# A nanobody interface on a Rhodobacterales cupin

The target was a cupin type-2 domain-containing protein from Rhodobacterales, possibly represented here by a single domain. The site combined a patch of strands with neighboring loops, including a histidine-rich stretch. The binder was a 112-residue nanobody.

Target sequence: MSDYVPAEVTVFADDDRVRVTRFRFPPRGETGWHVHAHAYVVTPTVGGVLTMVDAEGNATEHTLTTGEAYYRPSGVAHNVVNLSDAVVEFVETEIK

Starting nanobody sequence: EVQLVESGGGLVQAGGSLRLSCVASGIIVSDHILAWYRQPPGNERDWVATIGGDLTIYADSVKGRFTVSRDNAKNTLYLQMNSLEPEDTATYYCWDLYDQIWGQGTLVTVSS

Co-folded model of the target and the binder:
């Protein structure tokens, strides 16, 4: 029995240059295992704490602050889960 | 409409090999993050492998035995499974991150 539910994923744009996607995590929401093929910017719209799980099973908490955007390089592989009791949400902009 | 259709499952003896296909429509496989998952009988769905861009990652239980590849001309994702074990018995699913969509699955049974 799964302890997680799918994060809500909405693609706003996907063209030759960028992909813009909103990820909304209810409590116990998860993205699923993925790898970032492009560098990207994360813009939190509802801040909170998410847990990043790498392919080796190491879990790291990451605090997202509403409106404080940040950049990540390509090559990151993880599953992202919300283990908190609150909704967390961000917009991801991938640069192709 | 996005669709993922798995095929290639069947019965195989331990130590054998099998190649699964996932044909996609409504997306371009080289532009998306795609994964293989599997669901053993009576168990939860387990992650197997993910491909995105030039990057591929595998669950520890399949490293060295399974290989993911793409044929962009056919818009198809493959899973090559070698040195199969009875514990690999499962329904195998293709999955797309951006659409959060699954295929219907293809059954692999590995007999001892």
């Amino acid at each position: 029995m799964s302890d997680y539910v799918p994060a809500e994923v909405t693609v706003f744009a996907d063209d030759d240059r960028v992909r813009v996607t909103r990820f909304r995590f209810p409590p116990r929401g998860e993205t699923g295992w993925h790898v970032h093929a492009h560098a990207y910017v994360v813009t939190p719209t509802v801040g909170g704490v998410l847990t990043m799980v790498d392919a080796e099973g190491n879990a790291t908490e990451h605090t997202l602050t509403t409106g404080e955007a940040y950049y990540r390089p390509s090559g990151v592989a993880h599953n992202v889960v919300n283990l908190s009791d609150a909704v967390v949400e961000f917009v991801e902009t991938e640069i192709k | 409409e996005v669709q993922l259709v798995e095929s290639g499952g069947g019965l195989v003896q331990a130590g054998g090999s099998l190649r699964l296909s996932c044909v996609a429509s409504g997306i371009i496989v080289s532009d998306h993050i795609l994964a293989w998952y599997r669901q053993p009988p009576g168990n939860e769905r387990d992650w197997v492998a993910t491909i995105g861009g030039d990057l591929t990652i595998y669950a520890d239980s399949v490293k060295g035995r399974f290989t993911v590849s793409r044929d962009n001309a056919k818009n198809t994702l493959y899973l090559q499974m070698n040195s199969l074990e009875p514990e690999d018995t499962a329904t195998y699913y293709c999955w797309d991150l951006y659409d959060q969509i699954w295929g219907q699955g293809t059954l692999v049974t590995v007999s001892s």

Residues were numbered sequentially along each chain, without an antibody numbering scheme. All structures and outcomes reflect a prediction model's reading of the interface, and none was measured in a laboratory. Each trial edited the best design so far, called the incumbent. The first incumbent, the starting nanobody, could not be confidently placed on the target.

## CDR2 and the target's loops

The first trial, I57R in CDR2, scored above the starting design. The nanobody now had a defined position, with Arg57 against the target's Ala77. Arginine offers a long packing surface and a polar tip, which may have suited this loop better than a short, branched side chain. The edit was kept.

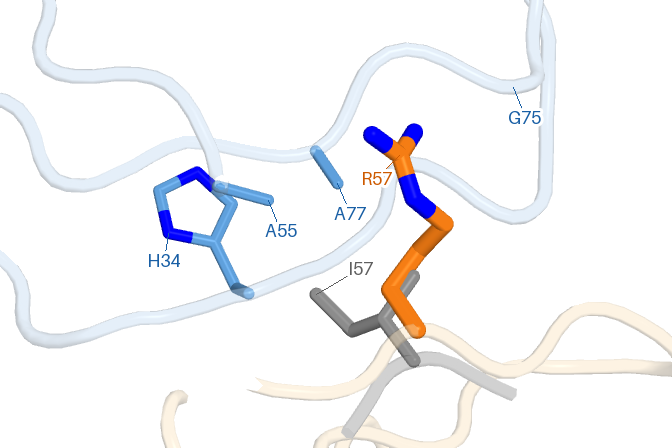
The I57R edit near target His34, Ala55, Gly75 and Ala77, with the old side chain in gray, the new one in orange and target residues in blue. Each close-up shows one of several predicted models, with close polar atoms joined by dashes; a bond that most other predictions lack is treated as absent in the text.

With T50A and G52D, also in CDR2, the nanobody was predicted to bind better again. Ala50 rested on the target's His34 and Val35, as threonine had. Gly52 had only grazed target Val35 and Ala37, whereas Asp52 packed along Val35, His36 and Ala37, hydrogen-bonded to the Ala37 backbone and formed a salt bridge with Arg19. These gains plausibly outweighed the nearby negative charge of target Glu94. The binder's Ile33 also gained contact with Arg19 and His36. Both edits were carried forward, their separate contributions unresolved.

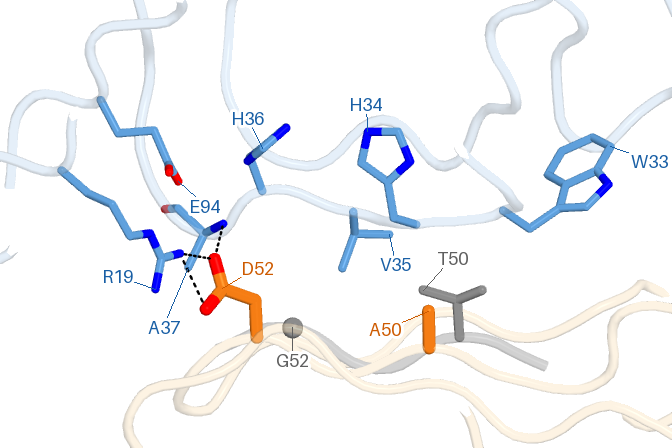
The G52D and T50A edits beside target Arg19, His34 to Ala37, and Glu94.

## Packing across the three CDRs

Pairing R57V with L97H in CDR3 produced a design that scored far below the incumbent. Arg57 had by now settled against target Val35, Gly75 and Ala77, with a hydrogen bond to the Gly75 backbone. Valine lost Gly75 altogether. His97 kept leucine's contacts with target Phe23, Thr31 and His34 and added a hydrogen bond to the Thr31 backbone, but that did not rescue the pair.

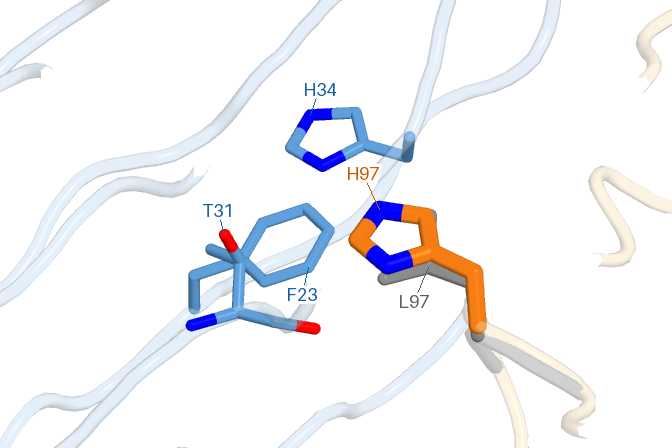
The L97H edit among target Phe23, Thr31 and His34.

I33V in CDR1, together with L55S in CDR2, was predicted to bind far worse. Val33 touched target His34 in place of Arg19 and His36. Leu55 had covered target Val35, Ala37 and Gly75, while the small, polar serine reached only Ala37. Either loss of packing could have mattered.

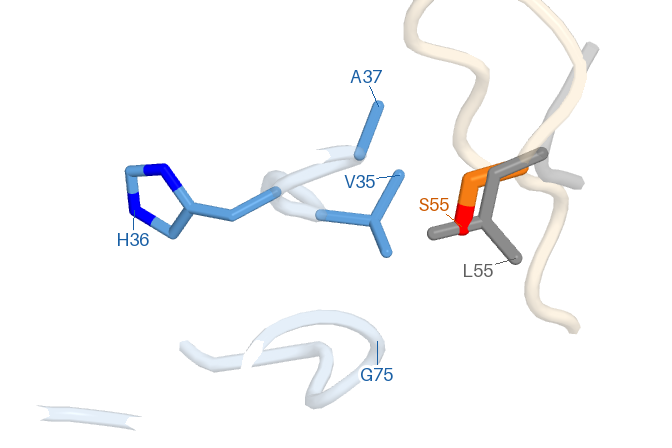
The L55S edit beside target Val35, His36, Ala37 and Gly75.

The combination of A50S and L97D also fell far below the incumbent, and no reliable pose emerged. Both edits put polar groups where nonpolar side chains had packed. A charge in place of Leu97, beside target Phe23, would probably be costly to shield from water, although the serine could not be excluded as a cause.

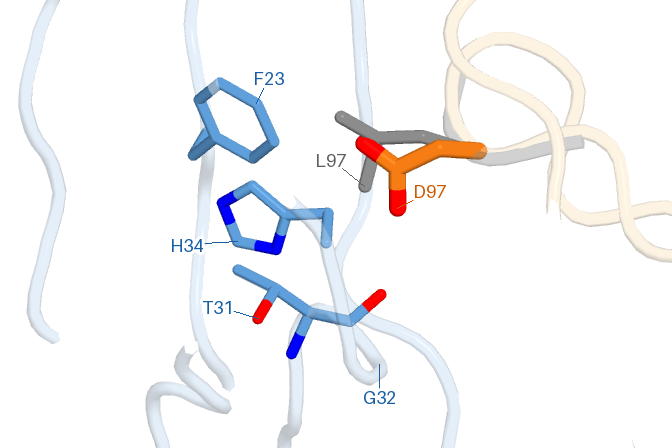
The L97D edit laid onto the incumbent's pose, near target Phe23, Thr31 and His34.

Tried alone, I33V scored about level with the incumbent and was not adopted. Valine again exchanged target Arg19 and His36 for His34, so those isoleucine contacts appeared dispensable. This pointed to L55S as the main source of the earlier pair's decline, and suggested that position 55 needed hydrophobic bulk.

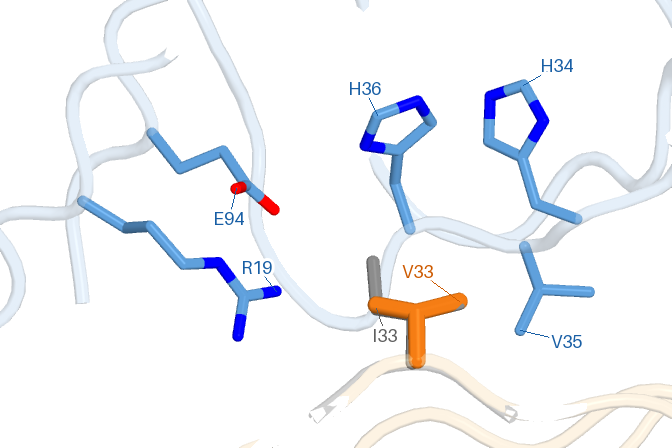
The I33V edit near target Arg19, His34 and His36.

A variant carrying D52N and the CDR3 edit Q100M was predicted to bind far worse. Neutral Asn52 lost the salt bridge to target Arg19 and the packing on His36, and its hydrogen bond went to the backbone of Val35 instead of Ala37. Met100 kept glutamine's contacts with target Pro6 and Val9 and added packing on Ala7 and Thr31, but gave up the hydrogen bond to the Thr31 backbone. The extra nonpolar contact apparently could not offset the losses.

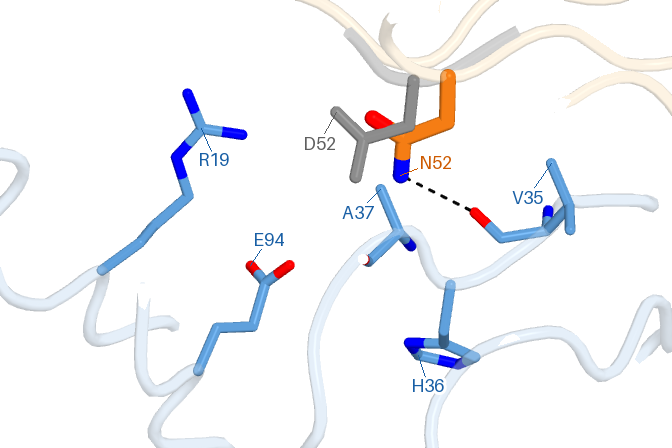
The D52N edit beside target Arg19, Val35 to Ala37, and Glu94.

## Around the target's His34 and Val35

A50R with L55D scored far below the incumbent, leaving the nanobody without a dependable placement. Ala50 had sat against target His34 and Val35, where arginine may not have fitted. Aspartate, meanwhile, brought a charge to the largely nonpolar patch that Leu55 had covered.

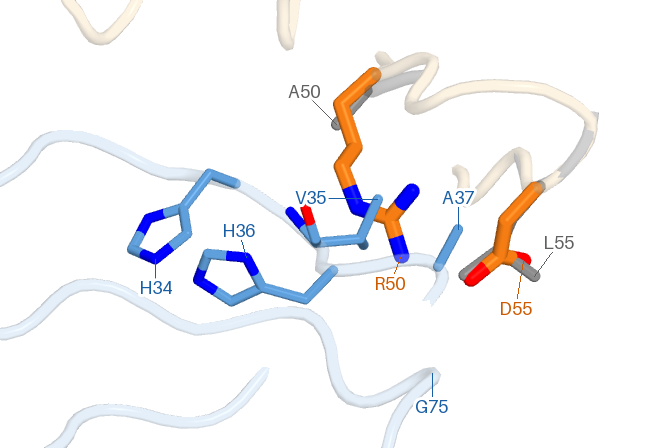
The A50R and L55D edits laid onto the incumbent's pose, near target His34 to Ala37 and Gly75.

Predicted binding was likewise far worse for A50L with D52R, and the pose was again uncertain. Leucine may have crowded the space that alanine occupied. Arg52 reversed the charge facing target Arg19, and any attraction to target Glu94 was evidently insufficient to save the design.

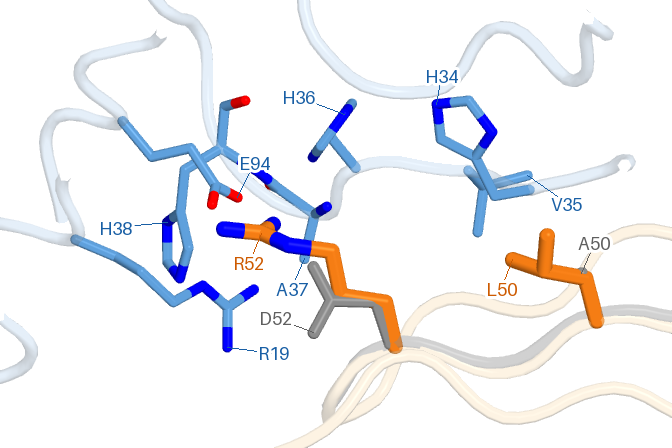
The D52R and A50L edits laid onto the incumbent's pose, near target Arg19, His34 to His38, and Glu94.

Combining A50T and L97Y gave a design that scored far below the incumbent and could not be placed with confidence. Threonine had been compatible with a defined pose in the first trial, which cast suspicion on the tyrosine. Its ring may have been too large for leucine's place among target Phe23, Thr31 and His34, though neither edit was tested alone.

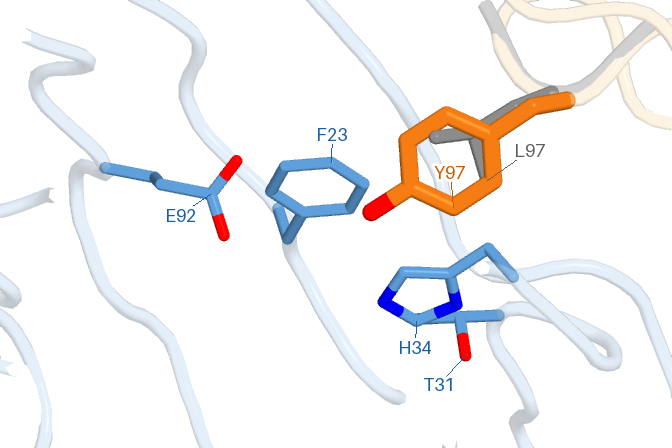
The L97Y edit near target Phe23, Thr31, His34 and Glu92.

D31V in CDR1 and R57L were together predicted to bind far worse, with no trustworthy pose. The binder's Asp31 had hydrogen-bonded to target Arg19 through its backbone, which valine could in principle also do. Leucine, however, could not reproduce arginine's side-chain hydrogen bonding near target Gly75. The cause remained open.

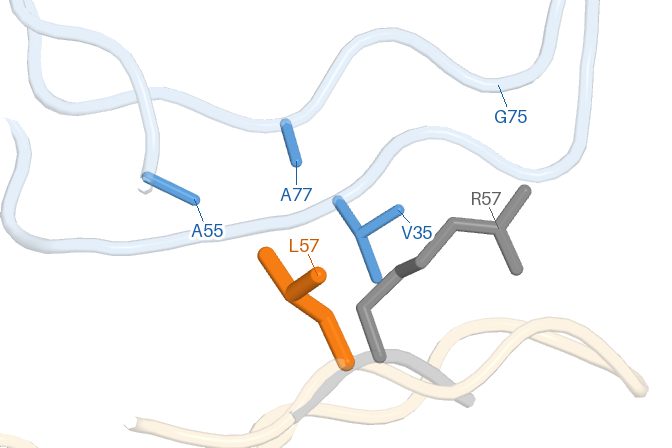
The R57L edit near target Val35, Ala55, Gly75 and Ala77.

On its own, R57F scored far below the incumbent. Phenylalanine retained the packing on target Val35, Gly75 and Ala77 and even added Val76, but the hydrogen bond to the Gly75 backbone disappeared. This single edit suggested that arginine's polar, charged tip mattered more than additional hydrophobic surface.

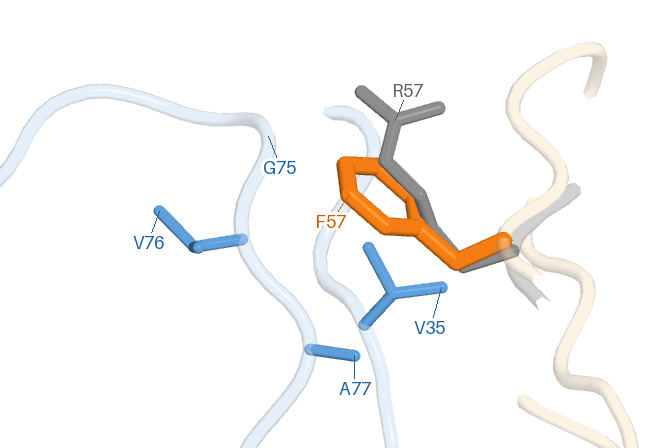
The R57F edit beside target Val35, Gly75, Val76 and Ala77.

## The strand face and the adjoining loop

The CDR3 edits Y98H and D99N were predicted to bind better, and both entered the incumbent. Tyr98 had packed on target Val11, Arg19 and Thr21 and hydrogen-bonded to Arg19, whereas His98 kept only the packing on Val11 and Arg19. Position 99 had no lasting target contact before or after. The contacts therefore did not explain the gain.

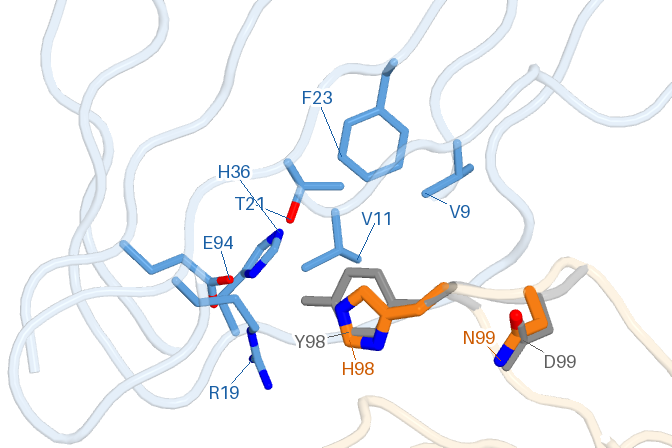
The Y98H and D99N edits near target Val11, Arg19 and Thr21.

G53V in CDR2 left the design scoring essentially level with the incumbent. Glycine had made no persistent contact, while valine packed on target Ala37 and His38, and the binder's His98 gained a hydrogen bond to Arg19. The added contacts brought no evident benefit, and Gly53 stayed.

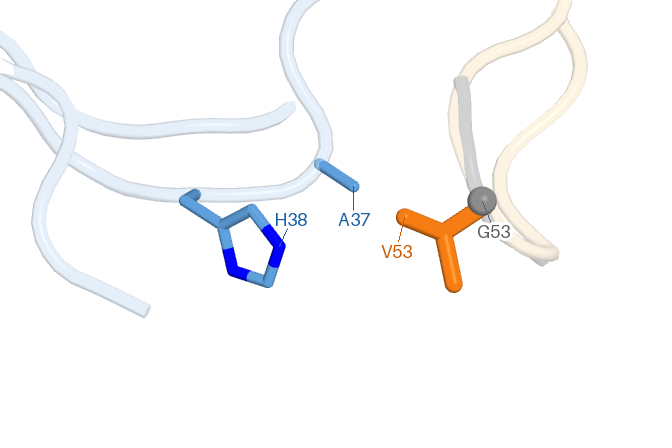
The G53V edit beside target Ala37 and His38.

H32S in CDR1, made with L55I, scored above the incumbent, and both were retained. His32 had only brushed target Arg19, and serine made no regular contact. Ile55 kept hydrophobic packing on target Val35 and Ala37 but left Gly75. Elsewhere, the binder's Glu44, Trp47 and His98 gained packing on target Ser2, Ala55 and Thr21, respectively, and its Asp31 moved away from the like-charged target Asp14. A small adjustment of the whole interface may explain the gain, which came despite the loss of the salt bridge between Asp52 and Arg19.

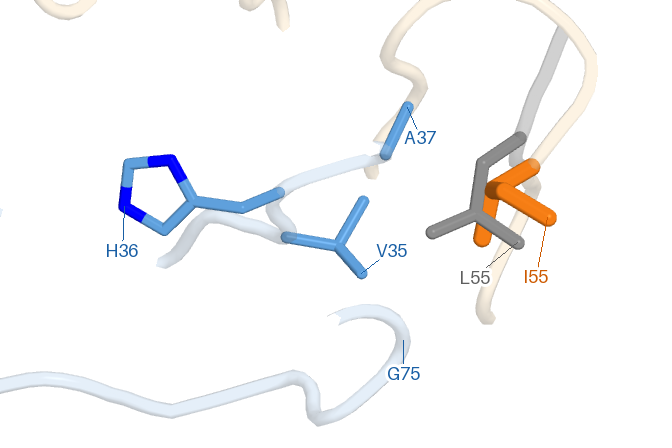
The L55I edit beside target Val35, His36, Ala37 and Gly75.

With R57T and H98T, predicted binding became far worse. Thr57 kept target Val35 and Ala77 but lost Gly75 and its hydrogen bond. His98 had lain across target Val11, Arg19 and Thr21, by now hydrogen-bonding to Arg19, while threonine merely skimmed Val9 and Val11. Both replacements were probably too short, and the return of the Asp52 salt bridge did not compensate.

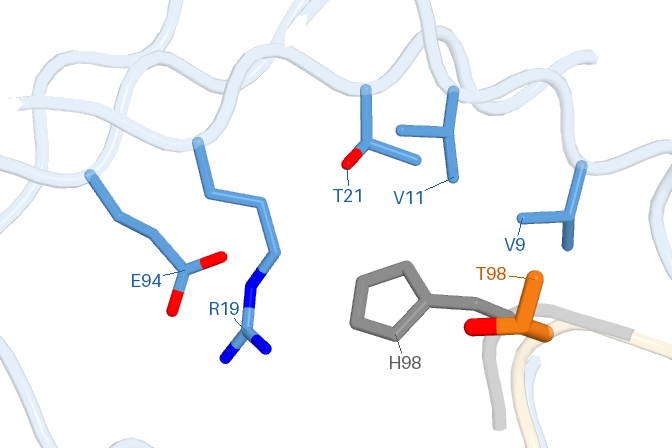
The H98T edit near target Val9, Val11, Arg19 and Thr21.

The pair A50G and D52N scored far below the incumbent. Without alanine's methyl group, position 50 lost target His34 and scarcely reached Val35. Asn52 again lost His36 and shifted its hydrogen bond from the Ala37 backbone to that of Val35. Since this incumbent lacked the salt bridge, any cost of asparagine here more likely lay in that altered fit.

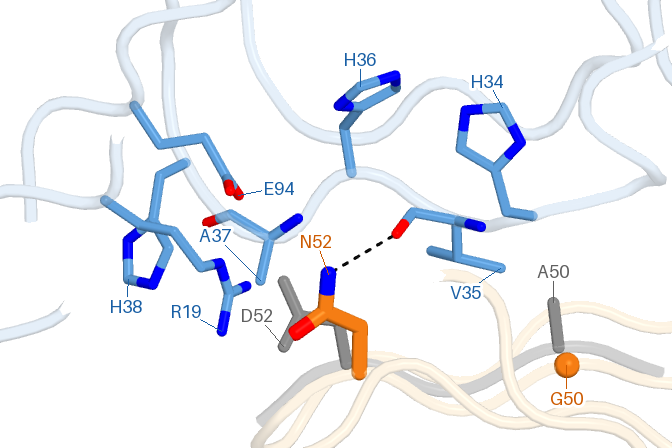
The D52N and A50G edits near target Arg19, His34 to His38, and Glu94.

## What the target asked of a binder

The best design was the one produced by the H32S and L55I trial. It also carried T50A, G52D, I57R, Y98H and D99N, scored far above the start and had a confidently predicted interface.

Final nanobody sequence: EVQLVESGGGLVQAGGSLRLSCVASGIIVSDSILAWYRQPPGNERDWVAAIDGDITRYADSVKGRFTVSRDNAKNTLYLQMNSLEPEDTATYYCWDLHNQIWGQGTLVTVSS

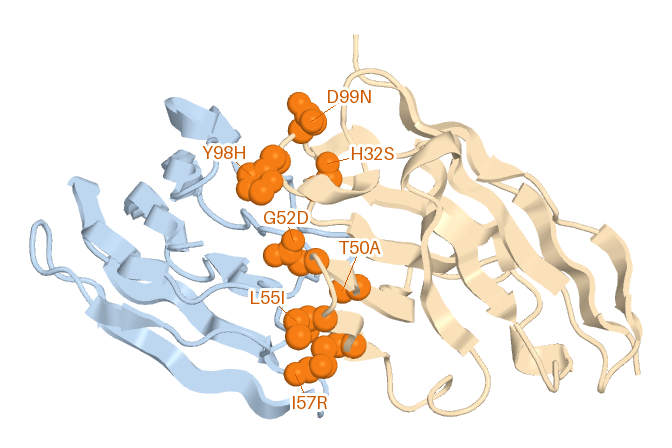
The final complex, with the target in pale blue, the binder in pale orange and side chains differing from the start as orange spheres.

The predictions favored a CDR2 fitted closely to the target's loops. The clearest preference was for Arg57, hydrogen-bonded to the backbone of target Gly75. Alongside it were a small Ala50 against His34 and Val35, Asp52 bonded to the Ala37 backbone, and a branched hydrophobic residue at 55 covering Val35 and Ala37.

In CDR3, they favored Leu97 beside target Phe23, a polar ring at 98 across Val11, Arg19 and Thr21, and Gln100 bonded to the Thr31 backbone, although these preferences rested on paired edits. The binder's Tyr37, Trp47 and Trp95 packed on target Trp33 but were never varied. Positions 33 and 53 each tolerated valine without benefit.

The predictions argued against replacing Arg57 with a hydrophobic or short residue, or making position 55 small or charged. Less certainly, they disfavored moving away from alanine at 50, aspartate at 52 or leucine at 97. Additional contact alone was a poor guide, since the modelled interface appeared to depend on side chains of the right size with well-placed hydrogen bonds to the target's backbone.